# Side-chain swaps in a minibinder against ATP synthase subunit delta

The target is ATP synthase subunit delta from Tissierellia, or possibly one domain of it. The site considered here is a mostly helical surface with adjoining loops.

Target sequence: MARIGLTYAESLFLLSEEKKETEKVFENFKSFIKTMKETEDIRKFLYSPIFSKDDKKDLIEKILKDESVTFKNFIKVIIDKGRERYLDESFGEFKKLYLEKSKKVTASVETAFDLTDDQVAKIKQFIFNKTGKEAIVEQKINKNLIMGVRIFVLGQEIDLSLKGSFDRLEQNLKNRIEVSG

Starting binder, a helical design of 67 residues: MSIEEELEEIMPPAVARRLLRAMRDFSEEEEEEFVDYLRRRLRRSSNRSPMFYKALFARFEEYIERR

Backbone model:
């Protein structure tokens, strides 16, 4: 049984490859999903069967006017078919295709504070050294972290939190005491 | 503070200029109402992408058209 979200993702991916704008479409799709997640009333409007397809497409035209025509038309087709509820799945499948083709990985990075551009660059370098792949960093604030960073990449967790740093500090102190003795 | 100054403090200049052009026919009251709407939404979201601002403006436009 074919999954509807996968079918749409494959179609978009193939068209994007043909037009040589797959990275632009990926960035457009990612930003769109994030925007919908963070504007609940807009998300409710788009997913509601109460509003007309023309009203939804008018909104989409305004939001996506300056973005990829390929991506904008894809969203309009989704609206015409009444398949808005498959957009999250379609993005997940499109992302898998994009990452496989581009030799990239997603790195989920949890921090207590916003990362600076320099910190993001250091994380990307660390991941490249470990995996050989360019990381797409997705930040999430986790205020339960005291200090440091948790990184999830390729199903592995790398914990650079305060606890790990504290253990290293303890070992350094033990070595200094032994030397002085 | 003018609407131009308020928008340029919040969003990238290119986005601000785009929205100012779209707001050309707004009354002074509607401009003020949009800035208030925008500030309320930004307190609830860390999103600052150009697409996000355009989405908020498009929703606000629909809101004023319906009343």
């Amino acid at each position: 049984m074919a999954r509807i979200g996968l079918t749409y993702a494959e179609s978009l991916f193939l068209l994007s490859e043909e037009k040589k704008e797959t990275e632009k479409v990926f960035e457009n799709f990612k930003s769109f999903i994030k925007t919908m997640k963070e504007t609940e009333d807009i998300r409710k409007f788009l997913y509601s069967p109460i509003f007309s397809k023309d009203d939804k497409k008018d909104l989409i035209e305004k939001i996506l006017k300056d973005e990829s025509v390929t991506f904008k038309n894809f969203i309009k087709v989704i609206i015409d078919k009444g398949r808005e509820r498959y957009l999250d799945e379609s993005f997940g499948e499109f992302k898998k295709l994009y990452l496989e083709k581009s030799k990239k990985v997603t790195a989920s990075v949890e921090t207590a504070f916003d990362l600076t551009d320099d910190q993001v660059a250091k994380i990307k370098q660390f991941i490249f050294n470990k995996t050989g792949k360019e990381a797409i960093v997705e930040q999430k604030i986790n205020k339960n972290l005291i200090m440091g960073v948790r990184i999830f990449v390729l199903g592995q967790e790398i914990d650079l939190s305060l606890k790990g740093s504290f253990d290293r500090l303890e070992q350094n102190l033990k070595n200094r005491i032994e030397v002085s003795g | 503070m003018s609407i131009e100054e308020e928008l340029e403090e919040i969003m990238p200049p290119a986005v601000a200029r785009r929205l100012l052009r779209a707001m050309r026919d707004f009354s002074e009251e509607e401009e003020e109402e949009f800035v208030d709407y925008l500030r309320r939404r930004l307190r609830r979201s860390s999103n600052r992408s150009p697409m996000f601002y355009k989405a908020l403006f498009a929703r606000f436009e629909e809101y004023i058209e319906r009343r």

All structures and binding outcomes are predictions from a modelled interface, and none is measured. Each variant is made from, and compared with, the best design so far, called the baseline.

## 1. V15→L and M51→I

Once V15→L and M51→I are introduced, the predicted interaction with the target weakens. Binder position 15, in helix 2, gains a larger hydrophobic side chain, while position 51, in helix 4, trades a flexible one for a branched one. Neither the starting design nor the variant docks reliably, so contacts cannot explain the decline. The pair is not kept.

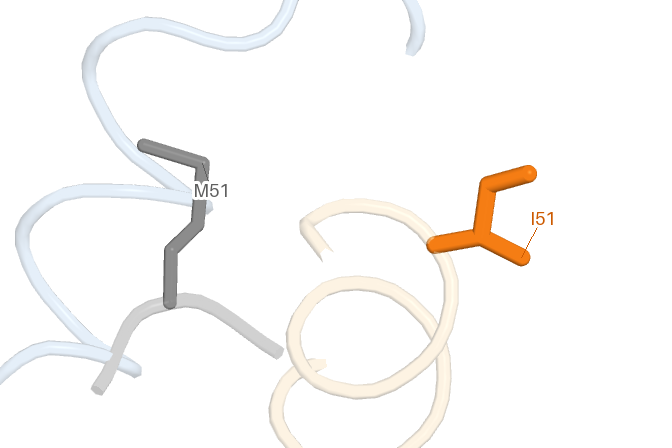
M51→I, with the old binder laid onto the new pose, the old side chain gray and the new one orange; target residues, otherwise blue, are too distant to appear. In every panel, a dashed line is a polar contact in that particular model; the text counts only contacts that most of the models share.

## 2. R41→M and E65→D

With R41→M and E65→D, the modelled complex seems about as tightly bound as before. The first swap removes a positive charge from binder helix 3, and the second shortens an acidic side chain in helix 4. Placement on the target remains uncertain, and the starting design stays the baseline.

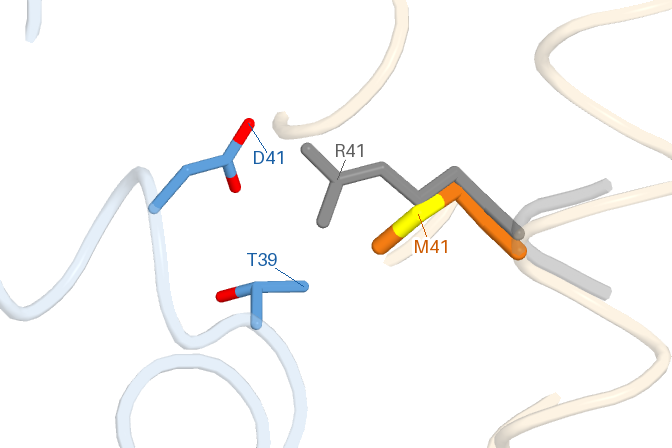
R41→M, with target residues T39 and D41.

## 3. N47→E and E62→S

For binding to the target, N47→E with E62→S is predicted to be detrimental. A binder loop gains a negative charge and helix 4 loses one. With no dependable binding geometry before or after, the cause is unresolved, and both swaps are dropped.

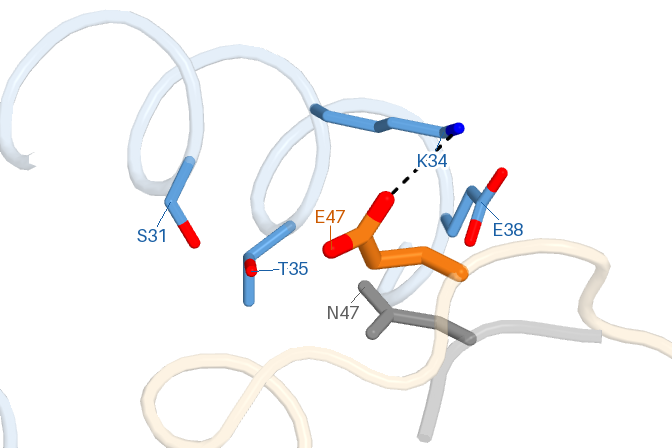
N47→E, with target residues S31, K34, T35 and E38.

## 4. K54→P

When it comes to K54→P, computed binding gets worse. Proline lacks the backbone amide hydrogen that a helix uses for hydrogen bonding, so it may distort binder helix 4. That inference rests on general chemistry, since neither design has a trustworthy interface. The baseline keeps K54.

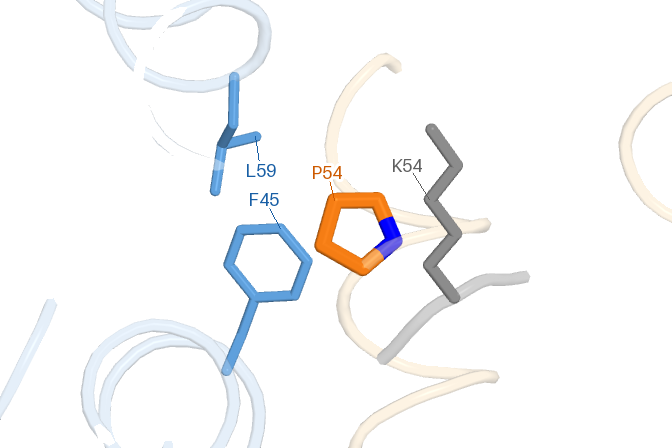
K54→P, with the old binder laid onto the new pose and target residues F45 and L59.

## 5. M51→I

Introduced alone, M51→I gives a predicted affinity that is greatly improved. The methionine design has no clear placement, whereas I51 in helix 4 rests against target N28, S31, F32, T35, L64 and E67. Isoleucine is branched close to the backbone and less flexible than methionine, which may suit the hydrophobic patch around target F32 and L64.

Variant 1 contains the same swap, so V15→L appears to cancel its benefit there: a useful change can be hidden by its partner. The I51 design becomes the baseline.

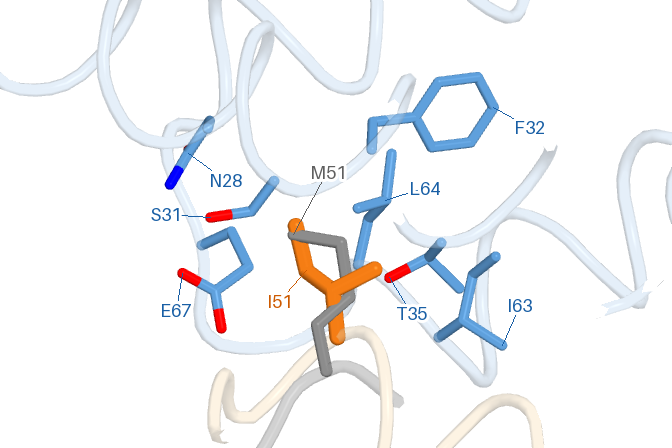
M51→I, with target residues N28, S31, F32, T35, I63, L64 and E67.

## 6. R18→N and S49→L

Once R18→N and S49→L are introduced, the modelled interaction weakens sharply. In the baseline, R18 of helix 2 forms a salt bridge with target D66 while lying against the like-charged target K65. Binder loop residue S49 only grazes target S31 and T35.

The variant has no reliable placement. Loss of the salt bridge or added bulk in the loop could be responsible, and neither swap is kept.

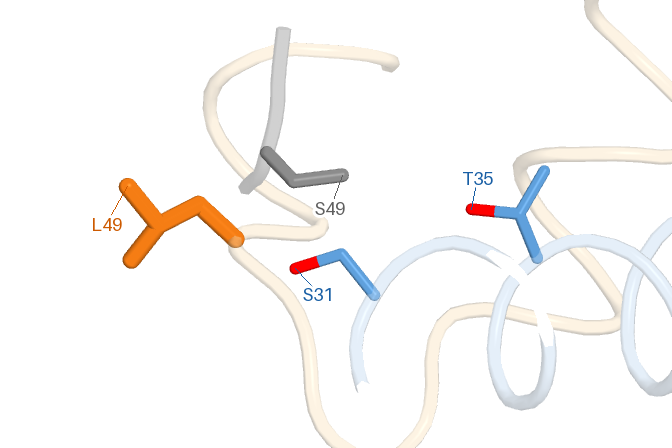
S49→L, laid onto the earlier design's pose, with target residues S31 and T35.

## 7. R18→H and F52→I

With R18→H and F52→I, the predicted complex seems much more loosely bound. Binder H18 only brushes target K65 and D66, without the salt bridge. In helix 4, F52 lies against target T35 and T39, but the smaller I52 retains only T35.

Binder L56 now meets target T39, while binder R41 loses its hydrogen bond to the backbone of target E38. This suggests a less favorable seating, though neither swap can be singled out. The baseline stands.

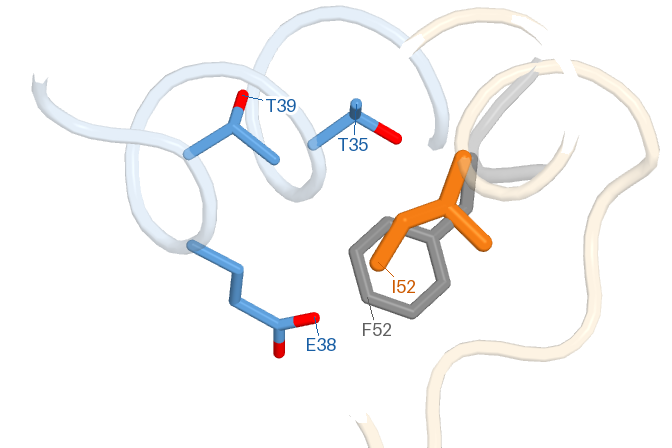
F52→I, with target residues T35, E38 and T39.

## 8. S46→Q and N47→W

For predicted binding, S46→Q with N47→W is strongly detrimental. In the baseline loop, S46 hydrogen-bonds to target K34, and N47 rests on that lysine while hydrogen-bonding to target T35 and E38. The variant no longer docks convincingly, perhaps because larger side chains cannot reproduce this close polar network. Both swaps are discarded.

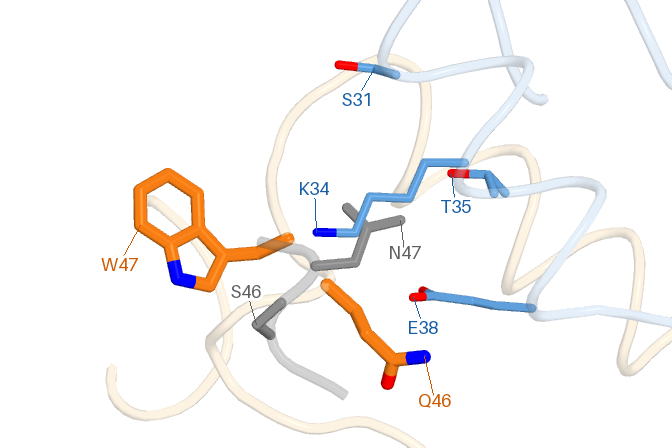
S46→Q and N47→W, laid onto the earlier design's pose, with target residues S31, K34, T35 and E38.

## 9. F52→R and A58→E

In the case of F52→R and A58→E, computed binding gets much worse. Both lie in binder helix 4, where F52 covers target T35 and T39 and A58 lightly contacts target L59. The variant's position is uncertain, but placing charges against these uncharged residues plausibly costs hydration and packing. Neither swap is carried forward.

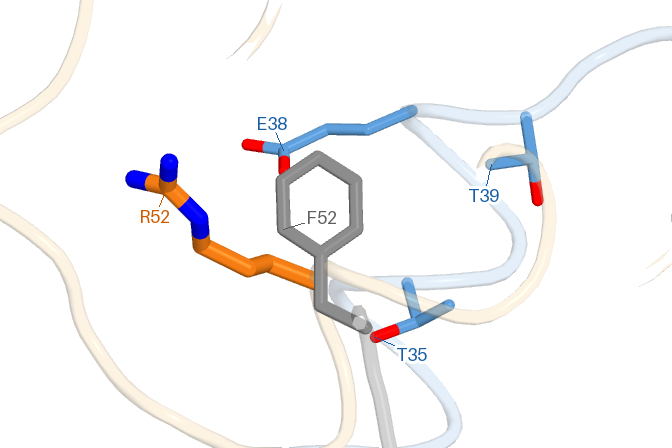
F52→R, laid onto the earlier design's pose, with target residues T35, E38 and T39.

## 10. N47→D and R59→E

Introduced together, N47→D and R59→E give an expected affinity that is severely compromised. In the baseline, loop residue N47 hydrogen-bonds to target T35 and E38, and R59 in helix 4 forms a salt bridge with target D41.

No dependable interface remains. Each swap would put an acid opposite a target acid, and aspartate also lacks asparagine's hydrogen-bond donor, so repulsion and lost bonds are both plausible causes. The baseline is unchanged.

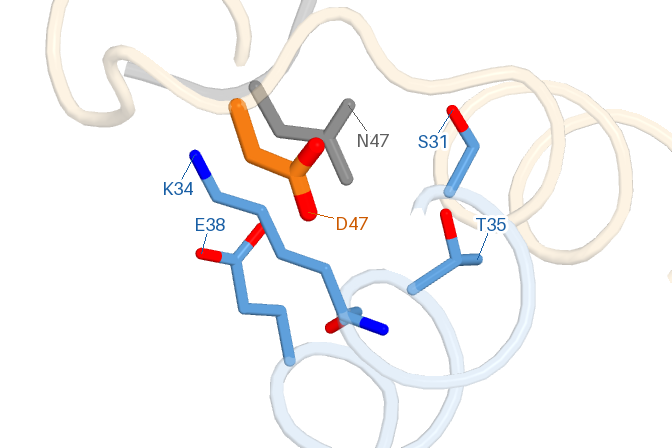
N47→D, laid onto the earlier design's pose, with target residues S31, K34, T35 and E38.

## 11. A55→I

Once A55→I is introduced, the predicted interaction weakens greatly. Binder A55, in helix 4, makes only glancing contact with target T35, I42 and I63, which might suggest room to fill. Yet isoleucine alone leaves the binder without a well-defined placement. The likely reading is that a small side chain lets the helix approach closely, and A55 is retained.

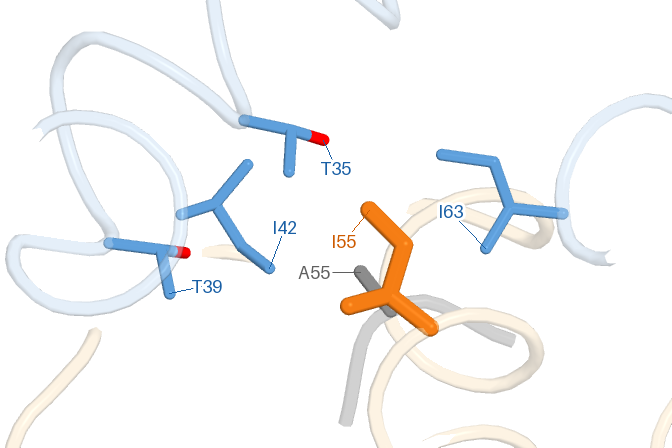
A55→I, with target residues T35, T39, I42 and I63.

## 12. R18→V and S45→D

With R18→V and S45→D, the modelled complex seems far more loosely bound. Valine cannot replace the salt bridge from binder R18 to target D66. In the binder loop, S45 hydrogen-bonds to target E38, which would probably repel an aspartate. Either change could explain why the variant cannot be placed reliably, and both are dropped.

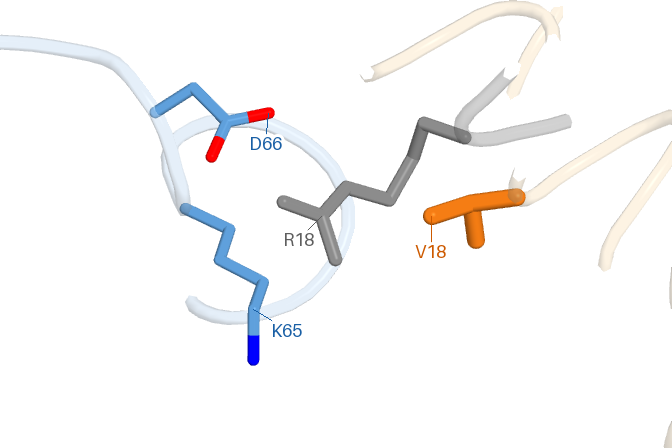
R18→V, laid onto the earlier design's pose, with target residues K65 and D66.

## 13. R18→Q and K54→R

For binding to the target, R18→Q with K54→R is predicted to be beneficial. Binder Q18 replaces the salt bridge to target D66 with a hydrogen bond and removes a positive charge beside target K65. In helix 4, K54 lies against target I63 and pairs with D66. R54 keeps the I63 contact, forms its salt bridge with target E67 instead, and leans on K65 while hydrogen-bonding to its backbone.

The gain may come from reduced repulsion, arginine's broader hydrogen bonding, or both. The salt bridge at position 18 is evidently dispensable here, so the earlier losses with asparagine, histidine and valine may reflect their shape or their partner swaps. Both swaps enter the baseline.

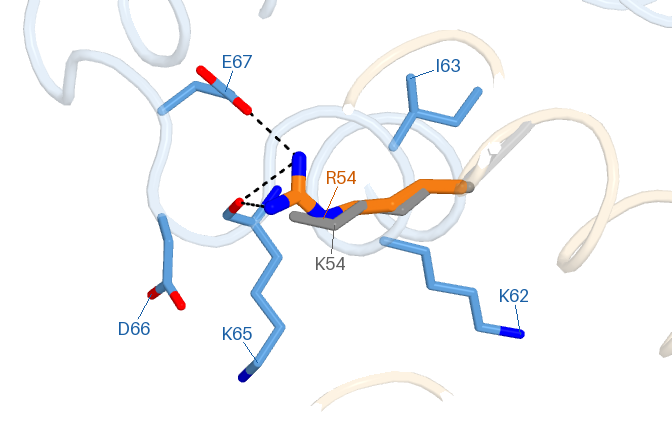
K54→R, with target residues K62, I63, K65, D66 and E67.

## 14. R59→S and E61→K

When it comes to R59→S and E61→K, modelled binding gets better. In binder helix 4, R59 lies against target D41 and I42 and forms a salt bridge with D41, whereas S59 simply hydrogen-bonds to D41. Binder E61 pairs with target K62, whereas K61 has no persistent partner.

The contacts do not explain this gain, although it cautions against assuming that every modelled salt bridge helps. Both swaps are carried forward.

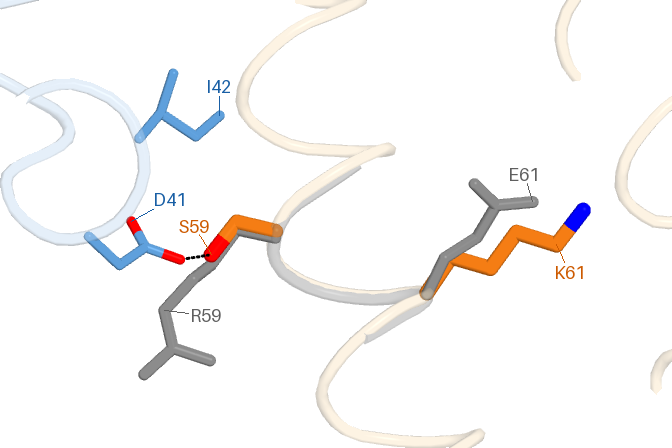
R59→S and E61→K, with the old binder laid onto the new pose and target residues D41 and I42.

## 15. R48→Y and I51→Y

Introduced into the binder, R48→Y and I51→Y give a predicted affinity that is heavily compromised. Loop residue R48 has no lasting contact with the target, but I51 nestles among target N28, F32, T35, I63, L64 and E67.

The variant lacks a credible docking geometry. A large, hydroxyl-bearing ring probably fits poorly at position 51, although an effect of Y48 cannot be excluded. Neither swap is kept.

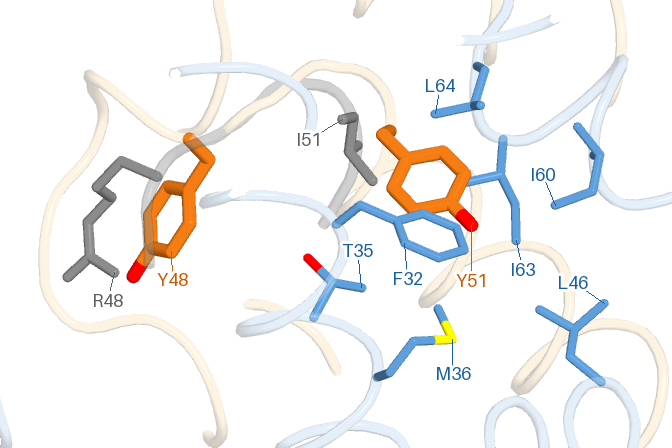
I51→Y and R48→Y, laid onto the earlier design's pose, with target residues F32, T35, M36, L46, I60, I63 and L64.

## 16. N47→R and R54→E

Once N47→R and R54→E are introduced, the computed interaction weakens drastically. In the baseline, N47 hydrogen-bonds to target T35 and E38, while R54 bonds to the backbone of target I63 and K65 and pairs with E67.

The variant's placement is unresolved. Glutamate cannot donate those backbone hydrogen bonds and may repel target E67, and arginine may be too long for the loop network. The baseline stays as it is.

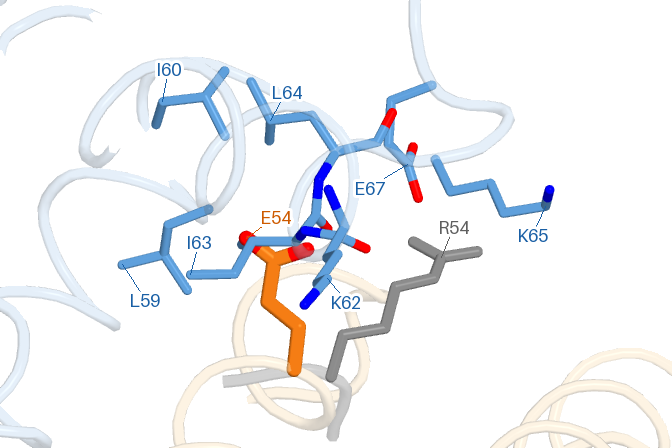
R54→E, laid onto the earlier design's pose, with target residues including I63, L64, K65 and E67.

## The final design

The best design overall is variant 14, which carries R18→Q, M51→I, K54→R, R59→S and E61→K. It is predicted to bind far better than the starting design, with a confidently modelled interface.

Final sequence: MSIEEELEEIMPPAVARQLLRAMRDFSEEEEEEFVDYLRRRLRRSSNRSPIFYRALFASFKEYIERR

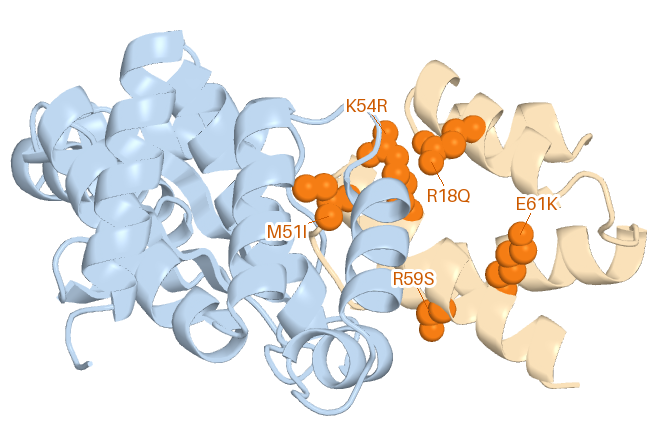
The final complex, with the target pale blue, the binder pale orange and side chains that differ from the start as orange spheres.

## What this target wants from a binder

The predictions favor an interface built on binder helix 4. Position 51 suits a compact, branched hydrophobic residue against target F32, I63 and L64, and isoleucine there is the only gain traced to a single swap. Beside it, the models favor an aromatic F52 over target T35, E38 and T39, and a small A55 against target I63.

Polar contacts surround this core, though their support comes from paired swaps. Binder R54 supplies hydrogen-bond donors to the target backbone at I63 and K65 and a positive charge for E67. Short, neutral S45, S46 and N47 in the binder loop engage target K34, T35 and E38, while binder R41 reaches the E38 backbone. Neutral polar residues also serve at the edges, where binder S59 bonds to target D41 and Q18, in the final model, rests against target K65.

The predictions disfavor added bulk at binder position 55 and leucine at 15 alongside I51. Less directly, they argue against tyrosine at 51, large residues at 46 and 47, charges at 52 and 58, and acidic side chains at 45, 47, 54 or 59, which would face the target's own acids.